Tuning a nanobody against the heat shock protein HslJ

The target is heat shock protein HslJ from Pseudoxanthobacter soli, or possibly one domain of it: MAGGGGLDGNWRIVDVDGKPVPKDSGLKITFKDATISGFAGCNTFKGPYMFHGTGAQTVAVGPLRTTRKACAAPVMALETAILRDVGTAHQINRADDGSVVFTNETGKITLRIEQVFD

The starting nanobody, numbered sequentially along the chain, is: EVQLVESGGGLVQPGGSLRLSCAASGFTISFAALAWFRQAPGKEREGVSGIDLVDGSTYYADSVKGRFTISSDNAKNTVYLQMNSLRPEDTAVYYCARPVAYIFGELRPENAAYWGKGTLVTVSS

Co-folded model of the target and the binder:
């Protein structure tokens, strides 16, 4: 199912690898038309995704293409982490508080995102 | 579980050829990109060639253009690197990797999530 789990829309990234990120960071993920896209701190990214298997939460993310800006080293390091965490997503699940959690294939929670309602 | 297993390395004389294979399991390569990196002794790992199997695009480092060819056999879930006109400078451990992100025309080791153990290629008289 394209976009399964009711994820379509815009989401603010709030946690990367267990570290909270500032509210005004601009870090974001959008799900639309079987595409995951967003802003990882310096560059935007875009790639296909799909749910598979018998669990509605199990996902595959295809290759992400990014834009080509160069930013300061800490910004690039965070971007690399976000791109890895999006690209290795194995499950995407809703938490009790309405936030959404990415989990890699080893079971590690890598990203937390919150829906943007504006 | 994602695994990438390289084979086909060995000792070859300058001007010779080798074909490397990367057998993937735990994912279907047709929804992915795959790439070859290499690391010579004392050097940093560098991108050699890549193929995006979703859109068909390919990448080659300038040092290997015209000599190396990347290809796939989706039915075997396998990617190949045909290496012709080998030079001593091509001596390295060759790694298969799955990039999660790329800038068009560029391969960065930090953007690969899964790595094989490598296969040694030695080009020597």
């Amino acid at each position: 199912m394209a976009g399964g789990g009711g994820l379509d829309g815009n989401w603010r990234i709030v946690d990367v690898d267990g570290k909270p990120v500032p509210k005004d960071s601009g870090l974001k993920i959008t799900f639309k038309d079987a595409t995951i896209s967003g802003f990882a701190g310096c560059n935007t990214f875009k790639g296909p995704y799909m749910f598979h298997g018998t669990g509605a939460q199990t996902v595959a993310v295809g290759p992400l293409r990014t834009t080509r800006k160069a930013c300061a080293a800490p910004v690039m390091a965070l971007e690399t982490a976000i791109l890895r965490d999006v690209g290795t997503a194995h499950q995407i699940n809703r938490a009790d508080d309405g936030s959404v959690v990415f989990t890699n294939e080893t079971g590690k929670i890598t990203l937390r995102i919150e829906q943007v309602f504006d | 579980e994602v695994q990438l297993v390289e084979s086909g390395g060995g000792l070859v004389q300058p001007g010779g050829s080798l074909r490397l294979s990367c057998a993937a399991s735990g994912f279907t390569i047709s929804f992915a990109a795959l790439a070859w990196f290499r690391q010579a002794p004392g050097k940093e790992r560098e991108g050699v060639s890549g193929i995006d199997l979703v859109d068909g695009s390919t990448y080659y480092a300038d040092s290997v253009k015209g000599r190396f060819t990347i290809s796939s056999d989706n039915a075997k879930n396998t990617v190949y690197l045909q290496m012709n006109s080998l030079r001593p400078e091509d001596t390295a451990v060759y790694y298969c990797a799955r990039p999660v992100a790329y800038i068009f025309g560029e391969l960065r080791p930090e953007n690969a999530a899964y790595w094989g153990k490598g296969t040694l290629v030695t080009v020597s008289s």

All the structures and effects described here come from computer predictions of the binding interface, not from measurements.

We begin with Phe31Leu, in the nanobody's CDR1. The phenylalanine lies against a patch of the target formed by Pro48, Tyr49, Met50, Ala60, Val61 and Gly62. Computed binding goes down. Leucine keeps only the contact with target Met50. It is still hydrophobic, but this largely nonpolar patch seems to suit a broad, flat ring better than a branched chain.

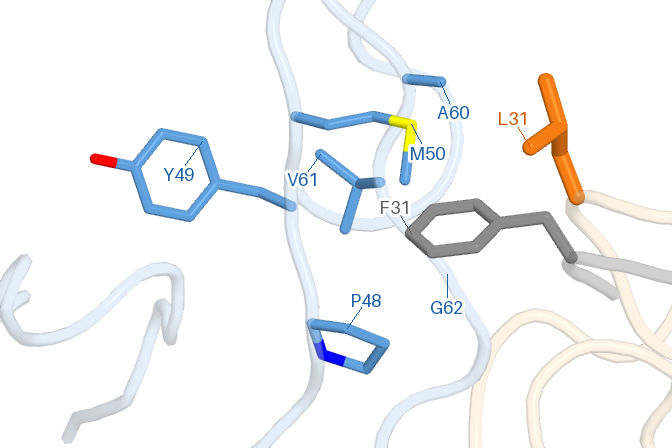
Phe31Leu beside target Pro48 to Met50 and Ala60 to Gly62, with the old side chain in gray, the new one in orange and the target's residues in blue. Dashes in these pictures mark polar contacts in a single prediction; some don't hold up in repeat predictions, and the text doesn't count them.

The next design is Tyr102Phe + Glu110Trp, both in CDR3. Tyr102 packs against target Pro63 and Arg65, hydrogen bonds to Arg65, and pairs its backbone with those of target Leu64 and Thr66. Glu110 uses its backbone to hydrogen bond to target Arg84. Predicted affinity is about the same, and the parent sequence stays. Phe102 loses the hydrogen bond to Arg65 but keeps the rest. Trp110 keeps its backbone bond and adds packing on target Thr80, while the nanobody's Ala101 loses target Leu83. The swaps may each matter little, or they may cancel.

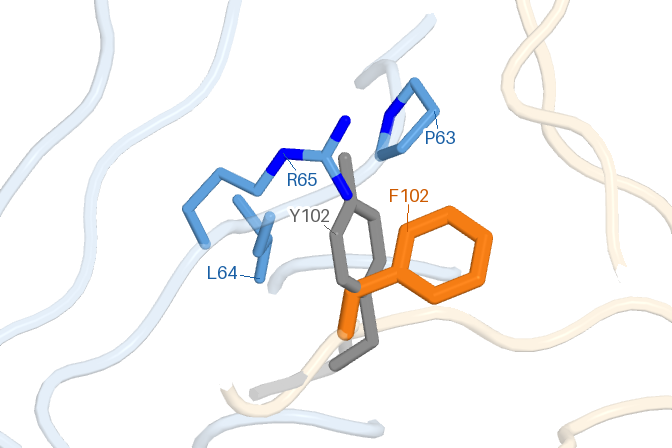
Tyr102Phe, with target Pro63, Leu64 and Arg65.

Tyr102Thr replaces the same ring, which rests on target Pro63 and Arg65, with a small polar side chain. This design is expected to be a stronger binder, and it becomes the parent sequence. Threonine keeps the backbone bonds to target Leu64 and Thr66 but gives up the packing and the bond to Arg65, and the nanobody's Arg108 now sits near the like-charged target Arg68. None of that explains a gain. Perhaps the backbone pairing is what counts here, and the loop settles more easily without a ring.

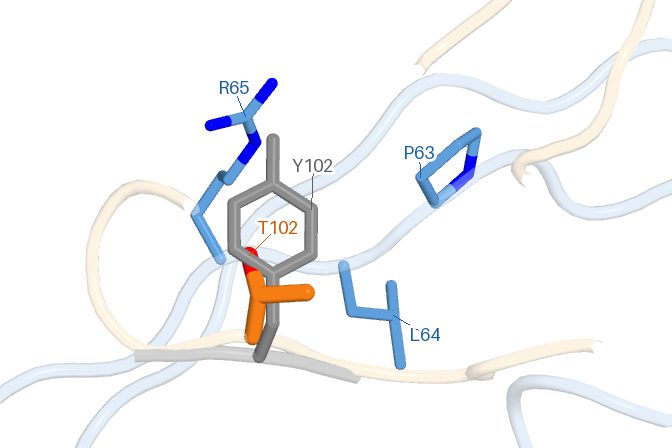
Tyr102Thr, with target Pro63, Leu64 and Arg65.

Ala101Val + Tyr114Gly changes two CDR3 residues. In the current parent sequence, Ala101 touches target Leu64 and Tyr114 rests on target Thr88. The pair is expected to hurt. Val101 reaches target Leu64, Thr66 and Leu83, but Gly114 has no lasting contact. The loop also rearranges: its Thr102 trades the backbone bond with target Thr66 for a hydrogen bond to Arg65, and its Phe104 makes a backbone bond to target Arg68. Losing the tyrosine's packing is a plausible cause, though the swaps are not tested separately.

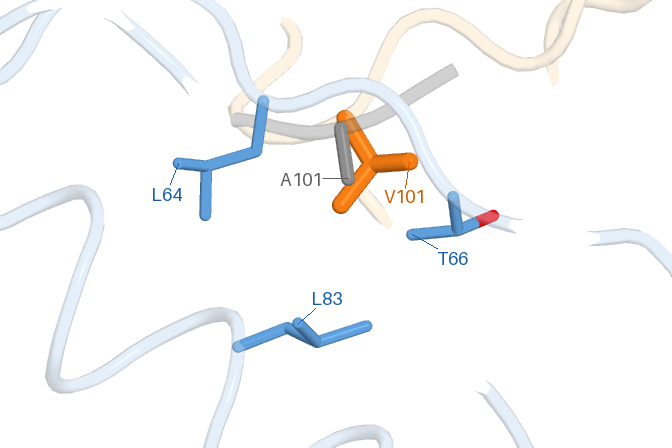
Ala101Val, with target Leu64, Thr66 and Leu83.

Ala32Lys + Ala101His enlarges a CDR1 alanine that only grazes target Pro63 and the CDR3 alanine that touches target Leu64. The combination is predicted to be tolerated, with no real gain, and is not kept. Lys32 hydrogen bonds to the backbone of target Val61, and His101 packs on target Leu64 and Thr66. Meanwhile the nanobody's Arg98 leaves the backbones of target Val61 and Gly87 for a salt bridge with target Glu105, and its Thr102 loses the bond to target Thr66. The gains and losses may roughly balance.

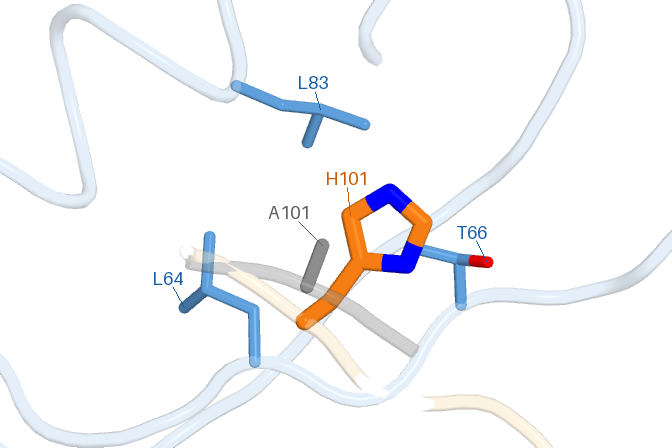
Ala101His, with target Leu64, Thr66 and Leu83.

Arg98Trp alters the base of CDR3, where the arginine hydrogen bonds to the backbones of target Val61 and Gly87. Computed binding goes down sharply. Tryptophan makes neither bond and just brushes Gly87. Backbone carbonyls call for hydrogen bond donors, and arginine carries several at the end of a flexible chain, an arrangement that a rigid indole probably cannot imitate.

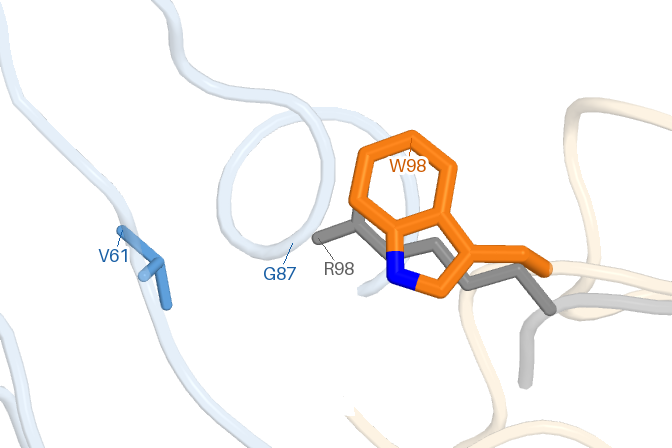
Arg98Trp, with target Val61 and Gly87.

In Val54Tyr + Arg108Asp, the CDR2 valine starts out packed on target Pro63, and the CDR3 arginine lies near target Arg68. Predicted affinity is lower. Tyr54 adds a contact with target Pro48, and Asp108 removes the pairing of like charges without finding a steady partner. Both look harmless or helpful on paper, but the nanobody's Arg98 loses its bond to target Gly87. That loss may outweigh them, and we cannot tell which swap causes it.

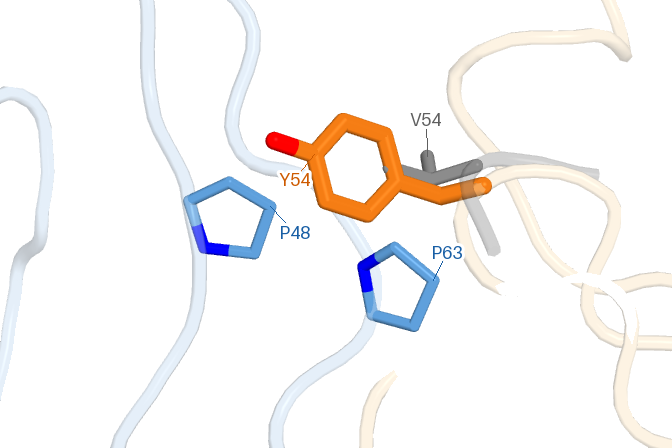
Val54Tyr, with target Pro48 and Pro63.

Ala112Tyr puts a ring on a CDR3 residue whose backbone hydrogen bonds to target Arg84. The swap is predicted to be very damaging. Tyrosine loses that bond and hardly reaches Arg84. The effects spread along the nanobody's loop: Arg98 lets go of target Gly87, Val100 loses its backbone pairing with target Leu64, and Ala101 comes off Leu64 too. Val100 does gain packing on Arg84, but the bulky ring seems to shift CDR3 out of its binding position.

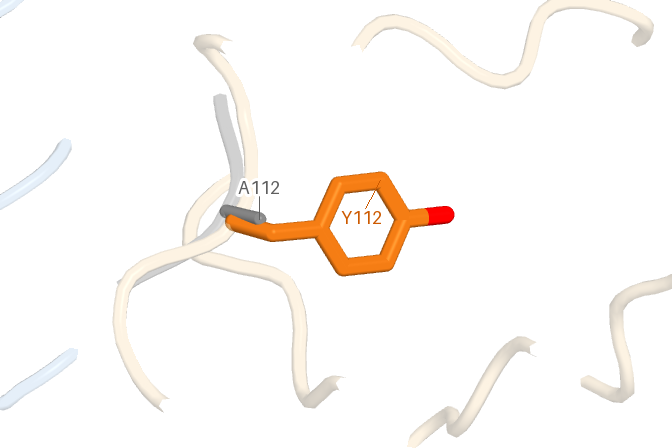
Ala112Tyr, with no target residue close enough to be drawn.

Thr102Gln lengthens the CDR3 residue that pairs its backbone with target Leu64 and Thr66. Computed binding is essentially unchanged, so threonine stays. Glutamine keeps the pairing and adds a hydrogen bond to target Arg65. Tyrosine also bonded to Arg65, which suggests that this bond is worth little and that a non-aromatic polar residue is enough here.

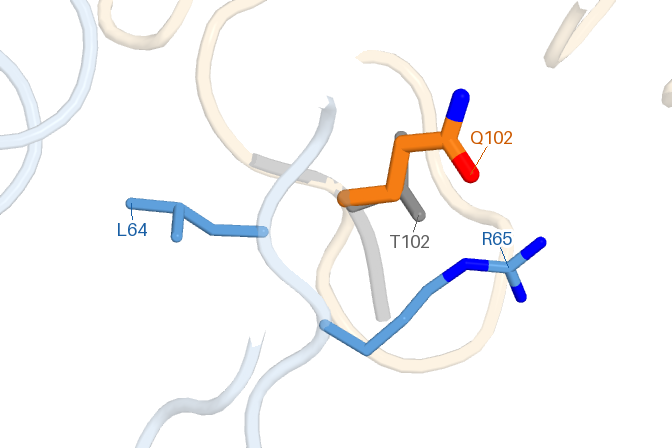
Thr102Gln, with target Leu64 and Arg65.

Glu106Gln removes the charge from a CDR3 residue that forms a salt bridge with target Arg68. It is predicted to be tolerated, with little effect either way, and is not carried forward. Glutamine makes no consistent contact with the target. The salt bridge apparently contributes little, as often happens when charged groups can interact just as well with water.

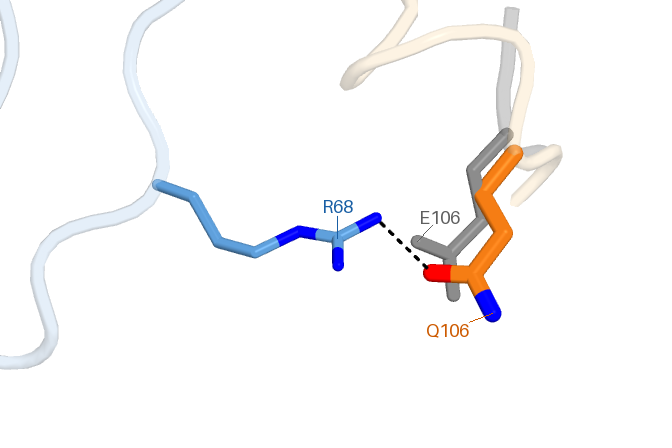
Glu106Gln, with target Arg68.

Phe31Tyr adds a hydroxyl to the CDR1 ring that covers target Pro48 to Met50 and Ala60 to Gly62. The result is expected to be a weaker binder. Tyrosine holds on to only Met50 and Ala60, and an extra backbone bond from the nanobody's Thr102 to target Thr66 does not make up for it. The hydroxyl may lack room or a polar partner, keeping the ring from seating fully.

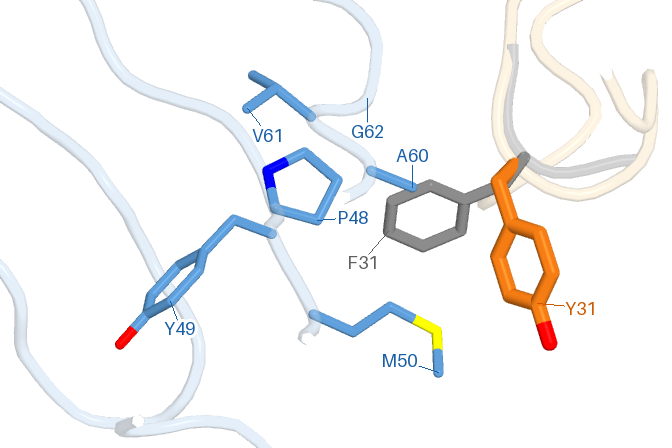
Phe31Tyr, with target Pro48 to Met50 and Ala60 to Gly62.

Phe31Ala takes the ring off that same patch altogether. Predicted affinity is much lower. Alanine makes only faint contact with target Val61 and Gly62. Taken with the leucine and tyrosine designs, this points to Phe31 as an anchor that depends on size, shape and a nonpolar edge together.

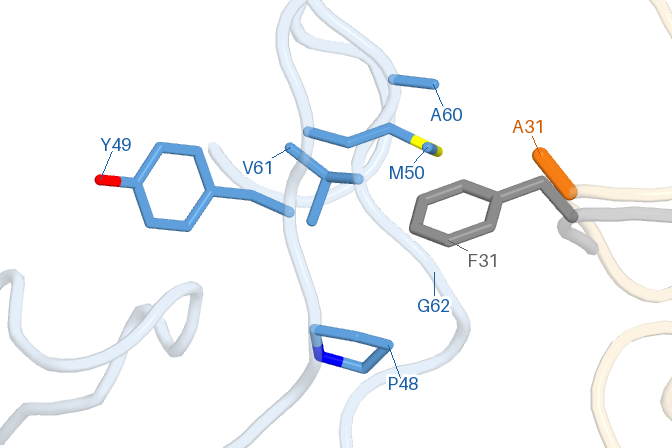
Phe31Ala, with target Pro48 to Met50 and Ala60 to Gly62.

Asp52Gly removes a CDR2 side chain that packs on target Pro63 and forms a salt bridge with target Arg65. This is expected to hurt a great deal. Glycine has no stable contact, and the nanobody's Phe31 slips off target Pro48, Tyr49 and Val61, while its Phe27 and Arg98 pick up target Glu105. The binder appears to shift, so the aspartate may matter for seating the Phe31 anchor as well as for its own charge.

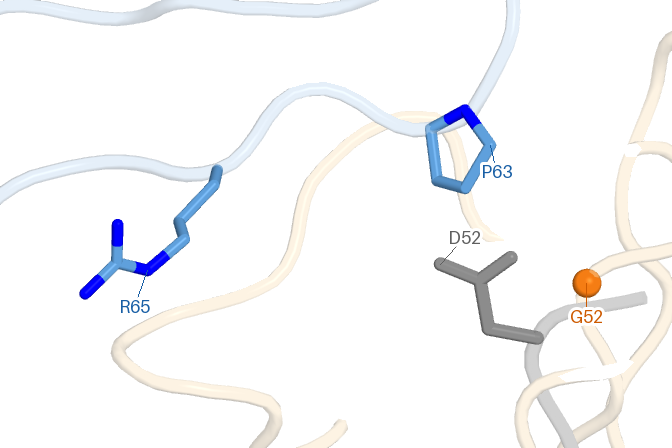
Asp52Gly, with target Pro63 and Arg65.

Ala101Val + Phe104Gln pairs two CDR3 swaps. Ala101 touches target Leu64, while Phe104 only skims target Thr66. The pair is predicted to be advantageous, and both swaps join Thr102 in the parent sequence. Val101 packs on target Thr66. Gln104 packs on target Arg65, hydrogen bonds to the backbone of Thr66, and bonds through its own backbone to target Arg68. The nanobody's Val100 and Thr102 gain packing, although Thr102 loses its bond to Thr66 and Ile103 comes off Arg68. An amide plausibly suits this polar target loop better than a little-used ring, but the credit cannot be divided between the swaps.

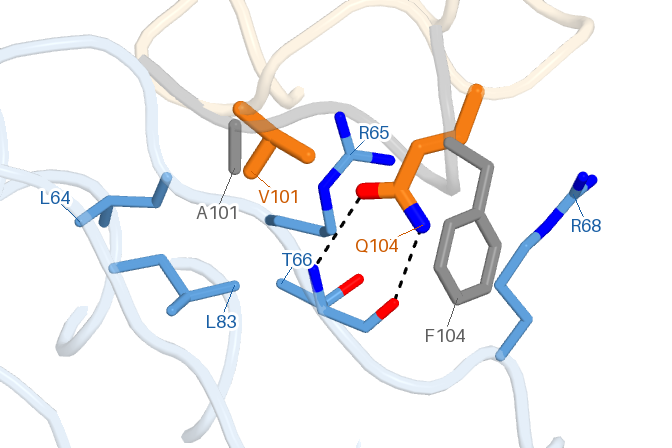
Phe104Gln and Ala101Val, with target Leu64, Arg65, Thr66, Arg68 and Leu83.

Glu106Gly strips the side chain from the CDR3 glutamate that pairs with target Arg68. Computed binding goes up, and the glycine is carried into the parent sequence. It makes no steady contact itself. The nanobody's Ala33 and Asp52 also stop packing on target Pro63, and its Asp55 loses a salt bridge with target Arg65, so the contacts do not account for the gain. Since glutamine made no difference in an earlier parent sequence, removing the charge is probably not the whole story. Glycine's backbone freedom may let the loop take a more comfortable shape.

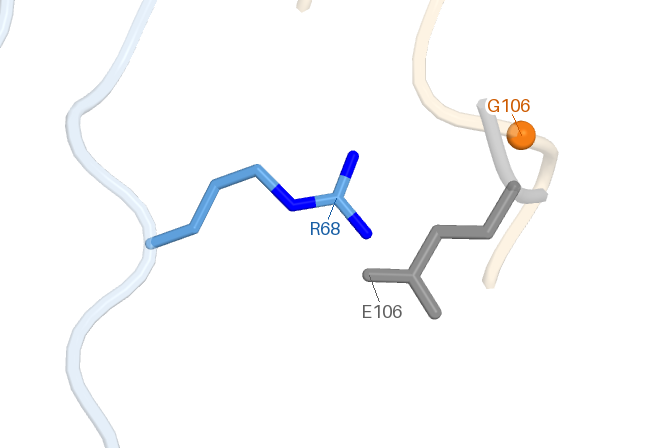
Glu106Gly, with target Arg68.

Val101Phe enlarges a CDR3 residue that now sits lightly against target Pro63, Leu64, Thr66 and Leu83. The design is expected to be a far weaker binder. Phenylalanine packs on Leu64, Thr66 and Leu83, but its nanobody neighbor Val100 loses target Leu83, Arg84 and Gly87 and moves onto Leu64. The ring seems to win its contacts by prying Val100 off the target helix. The smaller histidine, tried alongside Ala32Lys, did not have that effect.

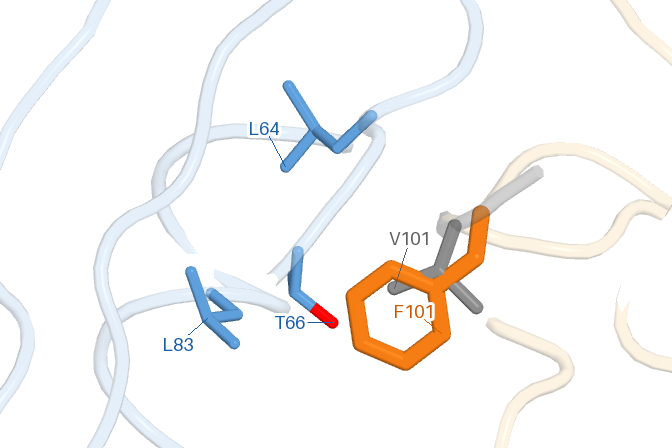
Val101Phe, with target Leu64, Thr66 and Leu83.

Phe27Asn replaces a CDR1 ring that packs against target Glu105. Predicted affinity is lower. Asparagine makes only glancing contact with target His90 and Glu105, and the nanobody's Phe31 loses target Tyr49, Met50 and Ala60. New contacts from its Val2 to target Glu105 and its Glu110 to target Thr80 do not compensate. Phe27 may help hold CDR1 in the shape that presents Phe31.

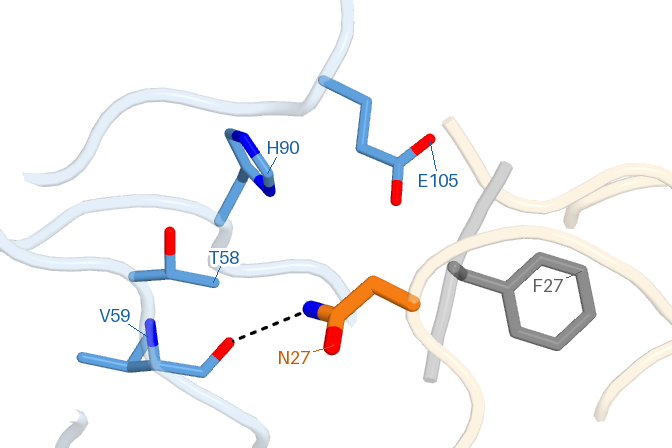
Phe27Asn, with target Thr58, Val59, His90 and Glu105.

The best design carries Ala101Val + Tyr102Thr + Phe104Gln + Glu106Gly, all in CDR3. It is expected to be a much stronger binder than the starting nanobody, and its interface is predicted with confidence. Its sequence is: EVQLVESGGGLVQPGGSLRLSCAASGFTISFAALAWFRQAPGKEREGVSGIDLVDGSTYYADSVKGRFTISSDNAKNTVYLQMNSLRPEDTAVYYCARPVVTIQGGLRPENAAYWGKGTLVTVSS

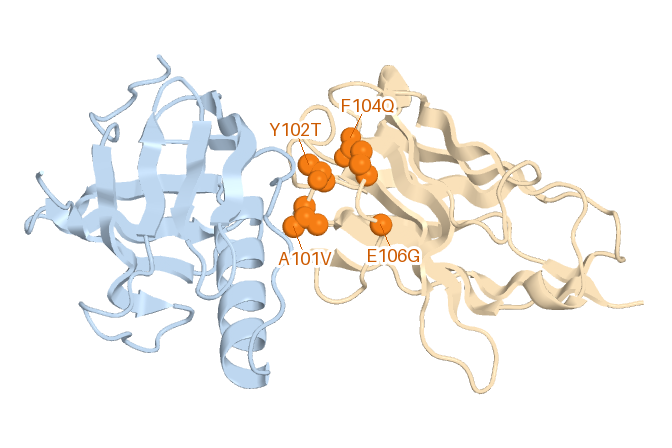
The final complex, with the target in pale blue, the nanobody in pale orange and the side chains that differ from the start as orange spheres.

For this target, the predictions favor a phenylalanine at nanobody position 31, spread over target Pro48 to Met50 and Ala60 to Gly62, with Phe27 nearby against target Glu105. They favor arginine at 98, which in the best design bonds to the backbone of target Gly87 and forms a salt bridge with Glu105. The nanobody's Val100 packs on the helix at target Leu83, Arg84 and Gly87, and both it and Thr102 pair their backbones with target Leu64. Tyr114 covers target Thr88, Glu105 and Thr106, and looks worth keeping. So does Asp52, though its direct contacts are not prominent in the best design.

Elsewhere in CDR3, the predictions favor modest side chains: threonine or glutamine at 102, valine at 101 together with glutamine at 104, glycine at 106 and alanine at 112. They argue against tryptophan at 98, phenylalanine at 101, tyrosine at 112 and any of the tested replacements for Phe31. A salt bridge to target Arg68 appears dispensable, and an added contact seems a poor trade whenever it unseats Phe31 or Val100.